Changing a nanobody's interface with a redoxin domain-containing protein

The target is a redoxin domain-containing protein from Actinomycetes: IRGLHCPVCRKQLSELDKRLTDLREAGVGRVVAVSMESAERSAQLVEQWHLDNLPVAHGLSEEAARDWGLHLSHAIKDGEPDVFNEPGMFVLDQDGTLFWSSVASMPFGRPAVDDLIAGLRFVQKHDYPARGAA

The starting nanobody, numbered sequentially along its chain like the target: QVQLQESGGGLVQAGGSLRLSCAASGSLSDGFLVDWDRQAPGKQRELVATIQDPDNITYADSVKGRFTISRDNAKNTVYLQMNSLKPEDTAVYYCNAYNIYSRRGARFYWGQGTQVTVSS

The two are predicted to dock like this:
Amino acid sequence: IRGLHCPVCRKQLSELDKRLTDLREAGVGRVVAVSMESAERSAQLVEQWHLDNLPVAHGLSEEAARDWGLHLSHAIKDGEPDVFNEPGMFVLDQDGTLFWSSVASMPFGRPAVDDLIAGLRFVQKHDYPARGAA
Amino acid sequence: QVQLQESGGGLVQAGGSLRLSCAASGSLSDGFLVDWDRQAPGKQRELVATIQDPDNITYADSVKGRFTISRDNAKNTVYLQMNSLKPEDTAVYYCNAYNIYSRRGARFYWGQGTQVTVSS
């Protein structure tokens, strides 16, 4: 996620926090949100957004964000960090093999939580393989 | 590579306390999150607590105020202090670790589990 300055991130994470049981039932045993935020701003984010169940990790480095394939942005207004990552979603197998990814250069256009859960249920029901591996 | 070994499980009466330990054979760098999960008989595995650092801890609602997760980086060990135990806490407890700072290092490590049994 982009960080504390992002209302779209707040909406997405608030919904994910309420849907963790649905994700587990769809085959996802662990969900974590990650940002480049400092420890202090990440703690404010968790408190202000009432993320009581969703683990939120902080301190993703610029190098790590690029290694994941995320886009980075510089601040364009007050209240934004000097540099931060744009959104990405990664579904991994337990051995770290990528199963599903979605990377955006904008705060918009993320997988909707309902669509993610429906897709994961389809994958589970049909034993659907990872695509995009060519 | 990281290998995890849980210890400290056992039989305890309701209202009692136990302290679980998760010893790592490899270094748990700052990018590692460490979880305690549990699985009761016939139930799905559930997250109990997650720690990145002392200021970034998440607890399941069912254990808040009773369980405390902590991390000793010098000993490469994560602890779960379980107080005010209830029969509903009876489960196999698993320690898990995963790294978020490296795409190539983003694999899930887990231990074999330790049994906790809480008698009424």
């Amino acid at each position: 996620i982009r960080g504390l300055h992002c209302p779209v991130c707040r909406k997405q994470l608030s919904e994910l926090d309420k849907r963790l049981t649905d994700l587990r039932e769809a085959g996802v045993g662990r969900v974590v949100a990650v940002s480049m935020e400092s420890a202090e701003r990440s703690a404010q984010l968790v408190e202000q957004w009432h993320l009581d169940n969703l683990p939120v990790a902080h301190g993703l480095s610029e190098e790590a964000a690029r290694d994941w394939g995320l886009h980075l942005s510089h601040a364009i207004k007050d209240g934004e960090p000097d540099v931060f990552n744009e959104p990405g979603m990664f579904v991994l197998d337990q051995d770290g093999t990528l199963f599903w990814s979605s990377v955006a250069s904008m705060p918009f256009g993320r997988p909707a939580v309902d669509d993610l859960i429906a897709g994961l249920r389809f994958v589970q029901k049909h034993d659907y393989p990872a695509r995009g591996a060519a | 590579q990281v290998q995890l070994q849980e210890s400290g499980g056992g039989l305890v009466q309701a209202g009692g306390s136990l302290r679980l330990s998760c010893a790592a054979s490899g270094s748990l760098s700052d990018g590692f999150l460490v979880d305690w999960d549990r699985q009761a008989p016939g139930k799905q595995r559930e997250l109990v607590a997650t720690i990145q650092d002392p200021d970034n801890i998440t607890y399941a609602d069912s254990v808040k105020g009773r369980f405390t997760i902590s991390r000793d980086n010098a000993k490469n060990t994560v602890y779960l202090q379980m107080n005010s135990l209830k029969p509903e806490d009876t489960a196999v407890y698993y320690c898990n670790a995963y790294n978020i700072y490296s795409r190539r290092g983003a694999r899930f490590y887990w231990g074999q589990g330790t049994q906790v049994t809480v008698s009424s």

All structures and binding outcomes here are computed predictions, not measurements.

1. What does p.Leu33Tyr do in CDR1, where leucine rests against target Ala57? Predicted binding is weaker, so the starting design remains the running best. Tyrosine keeps that contact and hydrogen-bonds to the backbone of target Val56, but binder Thr50 and Thr58 lose their contacts. The larger ring may displace the neighboring CDR2.

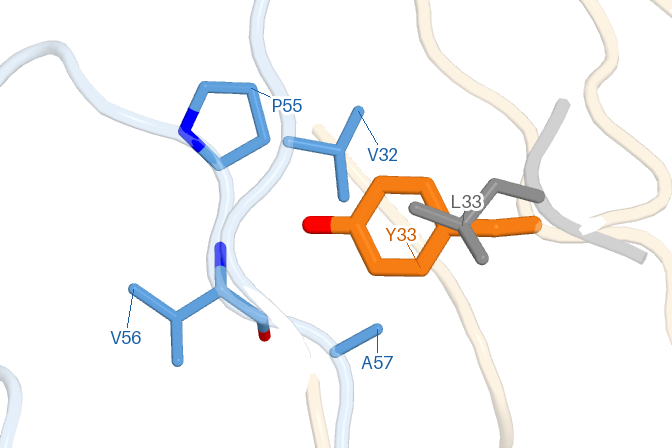
The p.Leu33Tyr swap near target Val32, Pro55, Val56 and Ala57, with the old side chain gray, the new one orange and target residues blue. Only one of the repeated predictions is pictured each time, with dashes for its possible hydrogen bonds; the description keeps to bonds found in a majority of the models.

2. What comes of pairing p.Asn56Ser with p.Gly105Pro? In CDR2, Asn56 touches target His58 and hydrogen-bonds to the target's Val56 backbone; Gly105 in CDR3 has no steady partner. Predicted binding is about unchanged, and neither swap is kept. Serine preserves the hydrogen bond while proline only grazes target Gly96, suggesting that both are tolerated.

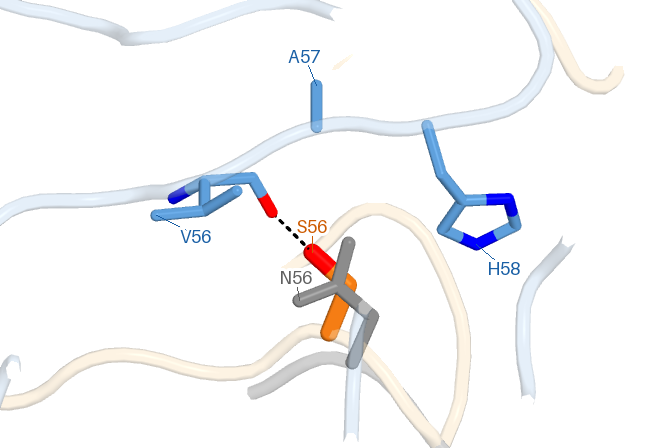
The p.Asn56Ser swap beside target Val56, Ala57 and His58.

3. How does p.Ala106Gln fare in CDR3, where alanine lies against target Trp68? It is predicted to impair binding and is dropped. Glutamine finds no steady contact, and binder Phe108 loses its backbone hydrogen bond with target Gln94. A polar amide probably suits this spot beside an aromatic ring poorly.

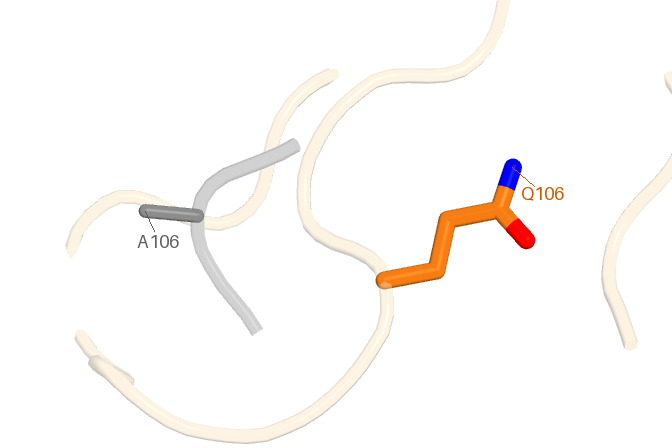
The p.Ala106Gln swap, with the old binder laid onto the new pose and no target residue close enough to draw.

4. What happens with p.Phe108Gly, at a CDR3 residue that leans on target Gln94 and shares a backbone hydrogen bond with it? The swap is predicted to be harmless, but brings no gain and is not kept. Glycine makes no steady contact, so the ring apparently contributes little in this design.

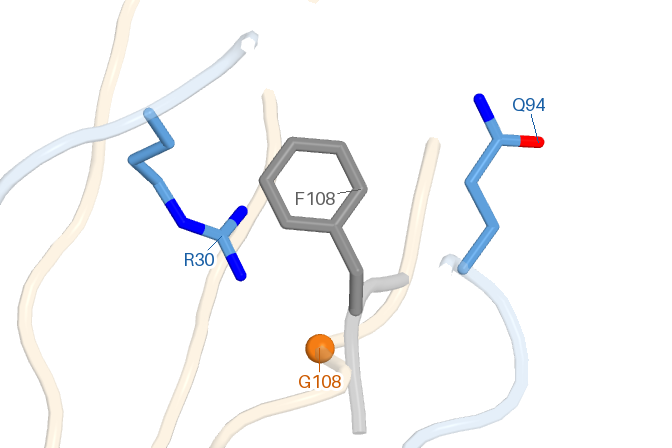
The p.Phe108Gly swap with target Arg30 and Gln94.

5. What follows from p.Arg104Pro, where the CDR3 arginine only brushes target Asp67? Predicted binding is much weaker, and the swap is rejected. Proline reaches target Trp68, but binder Arg103 loses both its contact with that ring and its backbone hydrogen bond to target Asp67. Proline restricts the backbone and may force an awkward shape on this version of the loop.

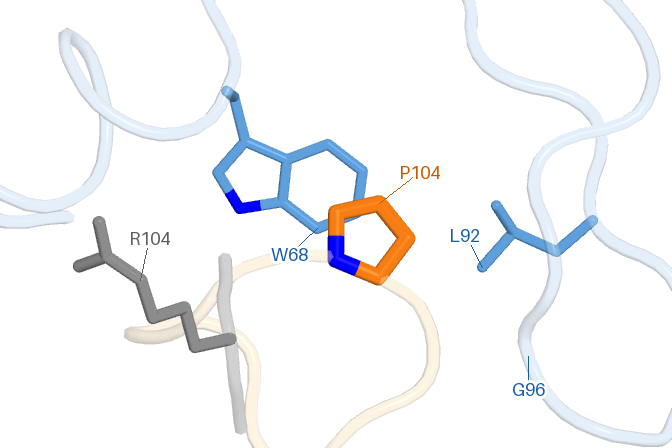
The p.Arg104Pro swap near target Trp68, Leu92 and Gly96, with the old binder laid onto the new pose.

6. How do p.Arg103Ile and p.Ala106Gln behave together? Both original residues touch target Trp68, and Arg103 also lies along target Asp67 and hydrogen-bonds to it and to target Gly96. This variant is expected to be a weaker binder and is set aside. Isoleucine keeps the packing without the hydrogen bonds, and glutamine again lacks a partner. Since p.Ala106Gln loses ground alone, isoleucine's share is unclear.

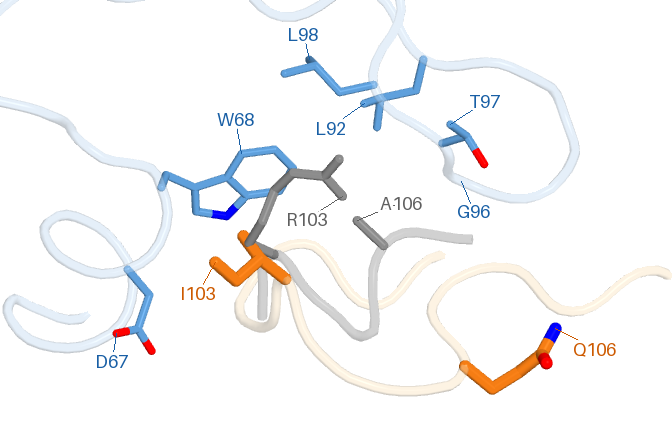
The p.Arg103Ile and p.Ala106Gln swaps among target Asp67, Trp68, Leu92 and Gly96.

7. What is the effect of p.Tyr98Arg with p.Arg107Tyr in CDR3? Tyr98 sits against target Arg30 and Val32, and Arg107 against target Asp95. The pair is predicted to diminish binding and is discarded. Both new residues keep the same partners, though binder Trp110 leaves target Gln94. Charge may be the cause, as a positive group arrives beside the target's arginine and another departs from its aspartate.

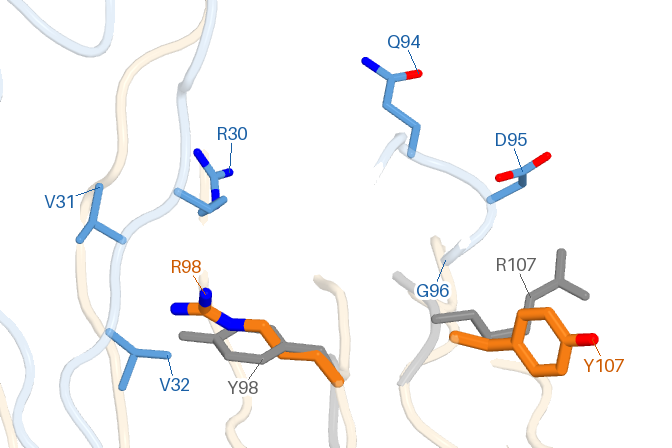
The p.Tyr98Arg and p.Arg107Tyr swaps near target Arg30, Val32, Gln94 and Asp95.

8. What if p.Ser102His accompanies p.Arg103Ile? Ser102 skims target Asp67 and Trp68, while Arg103 engages both, along with target Gly96. Predicted binding is weaker, so the running best stands. Histidine stays peripheral, isoleucine gives up the bond to Gly96, and binder Phe108 and Trp110 stop resting on target Gln94. A shifted CDR3 is plausible, though neither swap is isolated.

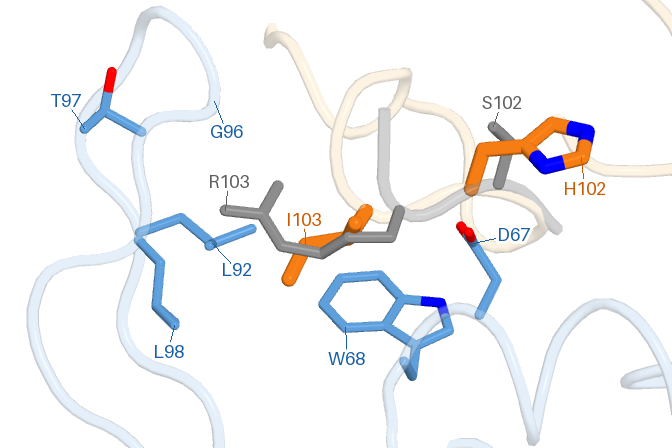
The p.Ser102His and p.Arg103Ile swaps near target Asp67, Trp68 and Gly96.

9. Where do p.Asp35Leu and p.Phe108Asp lead? Asp35 in CDR1 forms a salt bridge with target Arg30, and Phe108 lies against target Gln94. The combination is predicted to be harmful and is not adopted. Leucine touches Arg30 but cannot pair with its charge, and aspartate retains only the backbone bond to Gln94. With glycine tolerated at binder position 108, the missing salt bridge is a likely cause, although the new negative charge could also matter.

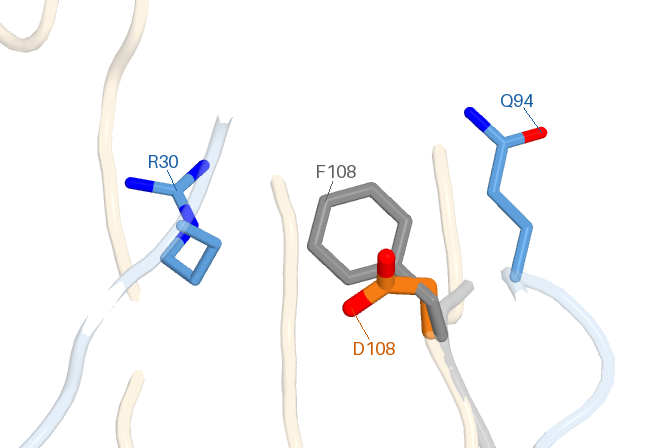
The p.Phe108Asp swap with target Arg30 and Gln94.

10. What results from combining p.Gln52Glu, p.Tyr98Asn, p.Tyr101Phe and p.Arg103His? Gln52 in CDR2 touches target Ala57 and hydrogen-bonds to the target's His58 backbone. In CDR3, Tyr98 meets target Arg30 and Val32, Tyr101 meets target Gly59 and Leu60, and Arg103 meets target Asp67, Trp68 and Gly96. Predicted binding is far weaker, and all are dropped. The nanobody cannot be placed reliably, so no contacts are available to single out a cause.

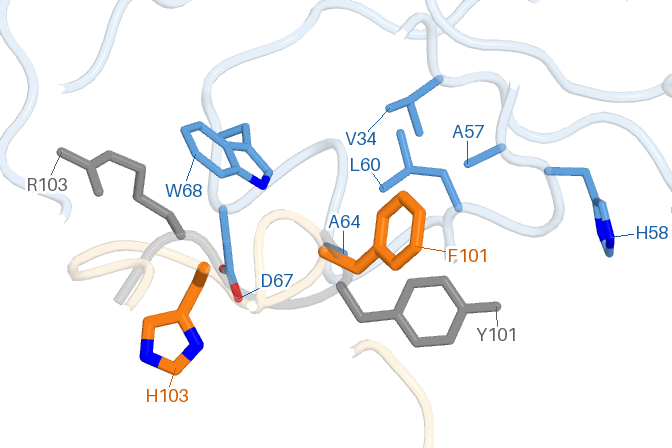
The p.Tyr101Phe and p.Arg103His swaps near target His58, Leu60, Asp67 and Trp68.

11. How does p.Asn56Leu work with p.Ile100Arg? Asn56 contacts target Val56 and His58; Ile100 in CDR3 nestles against target Val34 and makes a backbone hydrogen bond to target Trp68. The pair is predicted to impair binding severely and is rejected. No dependable arrangement of the complex emerges. One possible reason is the cost of pushing a long, charged arginine into a nonpolar site.

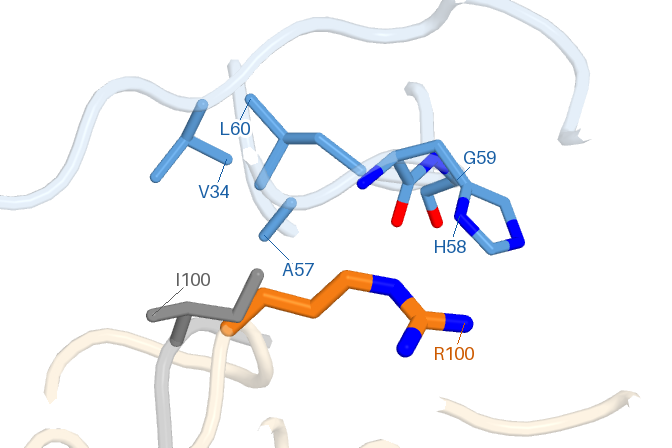
The p.Ile100Arg swap near target Val34, Ala57, His58 and Leu60.

12. What do p.Leu33Arg, p.Asp53Glu, p.Asn56Leu and p.Arg103Tyr do as a set? Leu33 touches target Ala57, Asp53 in CDR2 hydrogen-bonds to target His58, Asn56 meets target Val56 and His58, and Arg103 spans target Asp67, Trp68 and Gly96. Predicted binding hardly moves, and none is kept. Glutamate loses the His58 bond, but arginine bonds to the Val56 backbone, leucine reaches target Ser42 and Ala43, and tyrosine reaches target Leu98. Gains and losses may cancel. Leucine's acceptance here casts more suspicion on p.Ile100Arg in trial 11.

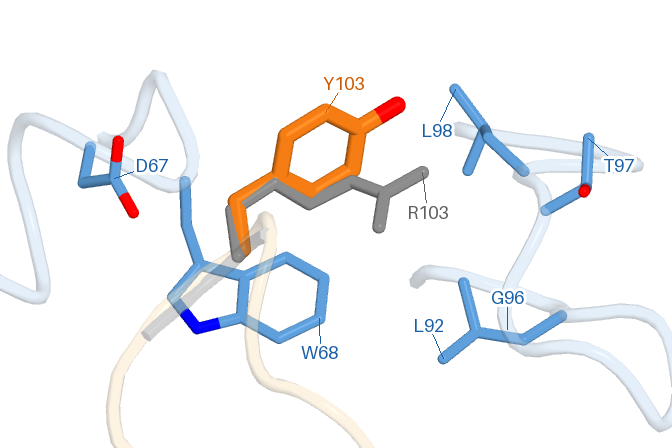
The p.Arg103Tyr swap among target Asp67, Trp68, Leu92 and Leu98.

13. What about p.Asp55Val with p.Ala106Leu? Asp55 in CDR2 has no steady partner, and Ala106 touches target Trp68. The pair is predicted to improve binding, and this design becomes the running best. Valine settles against target Ala39, while leucine spans target Trp68 and Leu92. Both probably bury more nonpolar surface, though their contributions cannot be separated.

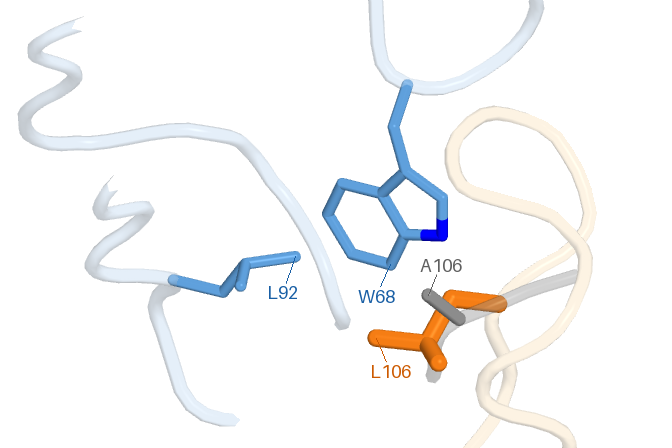
The p.Ala106Leu swap beside target Trp68 and Leu92.

14. How does the running best respond to p.Gln52Leu and p.Tyr98Met? Gln52 lies along target Ala57 and His58, bonding to the latter's backbone, and Tyr98 now touches only target Val32. The result is expected to be a much weaker binder and is discarded. Its position on the target is uncertain. Leucine cannot supply glutamine's hydrogen bond, which may matter, but so may the loss of the tyrosine ring.

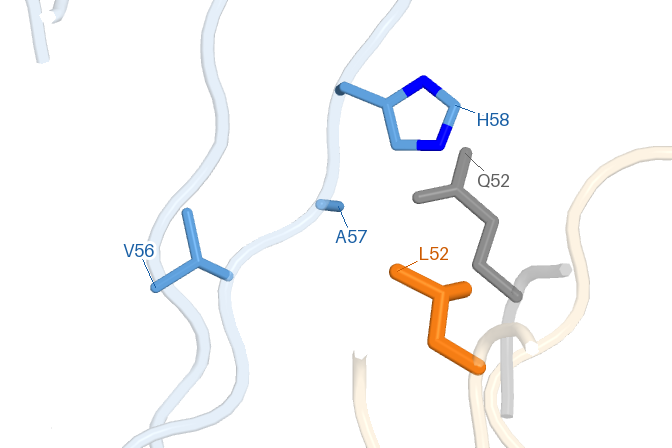
The p.Gln52Leu swap near target Val56, Ala57 and His58.

15. What happens on shortening two side chains with p.Gln52Asn and p.Ile100Val? Gln52 engages target Ala57 and His58, while Ile100 touches target Val34 and Ala57 and bonds to target Trp68. Predicted binding is weaker, and neither swap stays. Valine keeps Val34 and the bond to Trp68 but loses Ala57. Asparagine bonds to the backbone of target Val56 instead of His58, and binder Asp53 also loses its His58 bond. The shorter amide may pull CDR2 out of place.

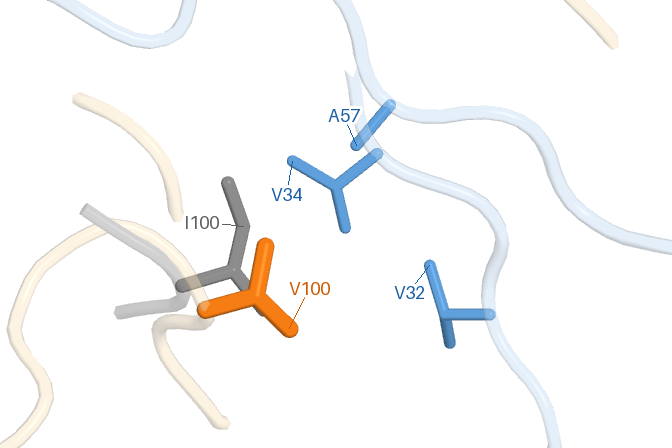
The p.Ile100Val swap near target Val32, Val34 and Ala57.

16. What does p.Asn56Ala do, now that the asparagine touches target His58 without its earlier hydrogen bond? The swap is predicted to be helpful and joins the running best. Alanine makes only glancing contact with target Val56 and His58, so new contacts do not explain the gain. Removing a polar group that no longer bonds to the target may lower the cost of shedding water.

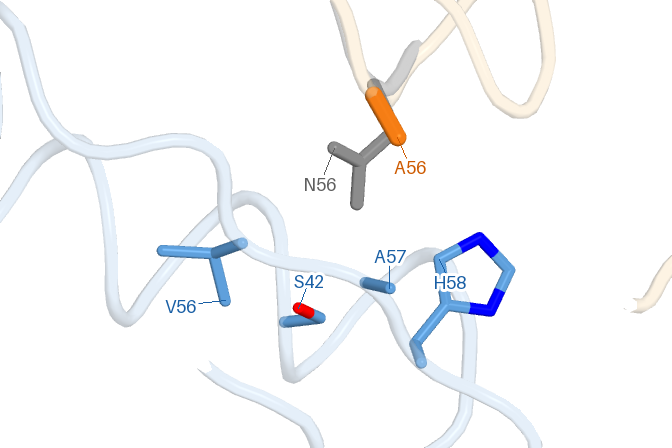
The p.Asn56Ala swap near target Ser42, Val56, Ala57 and His58.

17. What comes of p.Ser29Gly, p.Tyr101Phe, p.Arg104Pro and p.Gly105Pro together? Ser29 in CDR1 and Gly105 lack steady contacts, and Arg104 grazes target Asp67. Tyr101 lies on target Gly59 and Leu60 and bonds to the backbones of target His58 and Gly59. The set is predicted to boost binding, and all are carried forward. Gly29 makes no steady contact, while Phe101 gives up the hydrogen bonds and adds target Ala64. Pro104 meets target Trp68, Leu92 and Leu98, and Pro105 meets target Thr97. Binder Ser102 and Leu106 gain backbone bonds to target Trp68 and Gly96, respectively. Unlike in trial 5, Pro104 is followed by proline and leucine, which may give the loop a better-fitting shape, but no swap can be credited alone.

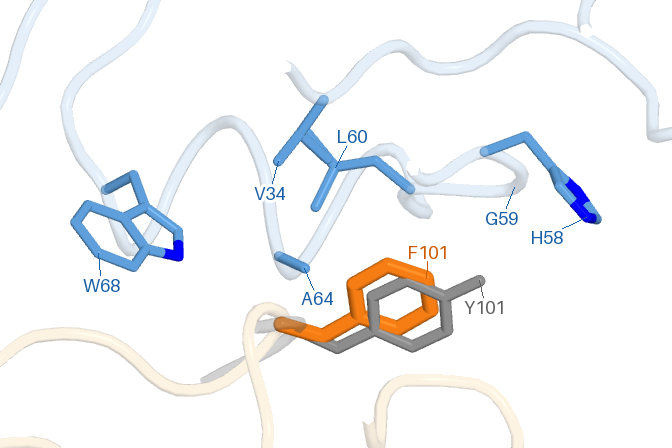
The p.Tyr101Phe swap among target His58, Gly59, Leu60 and Ala64.

18. What is the effect of p.Val55Gly with p.Ile100Val? Val55 touches target Ala39, and Ile100 touches target Val34 and bonds to target Trp68. Predicted binding is much the same, so the running best is retained. Glycine only skims target Ala43, while valine preserves isoleucine's contacts. This suggests that binder Val55 is dispensable here, and that p.Gln52Asn is the likelier problem in trial 15.

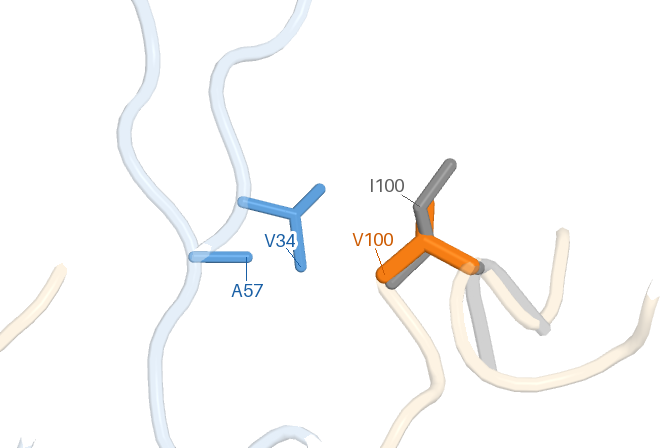
The p.Ile100Val swap beside target Val34 and Ala57.

The best design overall comes from trial 17 and carries p.Ser29Gly, p.Asp55Val, p.Asn56Ala, p.Tyr101Phe, p.Arg104Pro, p.Gly105Pro and p.Ala106Leu. Its predicted binding is far stronger than the starting nanobody's, and its interface is modelled with confidence.

Its sequence is: QVQLQESGGGLVQAGGSLRLSCAASGSLGDGFLVDWDRQAPGKQRELVATIQDPVAITYADSVKGRFTISRDNAKNTVYLQMNSLKPEDTAVYYCNAYNIFSRPPLRFYWGQGTQVTVSS

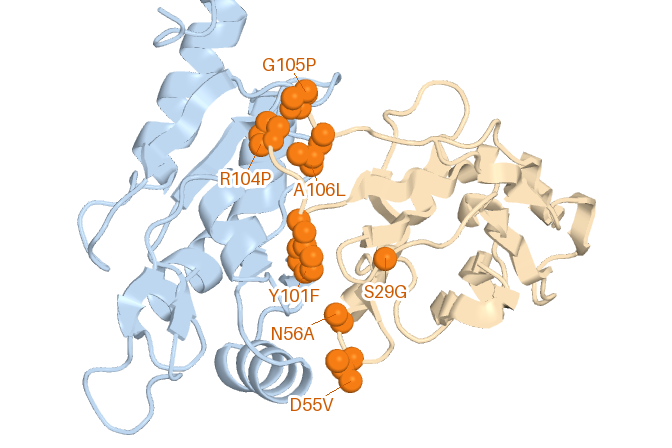
The whole final complex, with the target pale blue, the binder pale orange and side chains that differ from the start as orange spheres.

Against this target, the predictions favor a largely nonpolar CDR3. Isoleucine or valine at binder position 100 covers target Val34, Phe101 lies by target Leu60 and Ala64, and binder Pro104, Pro105 and Leu106 together cover target Trp68, Leu92, Thr97 and Leu98. Backbone hydrogen bonds to Trp68 and Gly96 accompany this packing.

They also favor keeping the polar anchors: binder Asp35 and framework Asp37 paired with target Arg30, and binder Gln52 and Asp53 bonded to target His58. Alanine suits binder position 56, while positions 55 and 108 tolerate glycine in the designs tried.

The predictions disfavor tyrosine at binder position 33, glutamine at 106, and proline at 104 introduced alone. Arginine at 100, isoleucine at 103 and any replacement of binder Asp35, Gln52 or Tyr98 also call for caution, though that evidence comes only from combined swaps.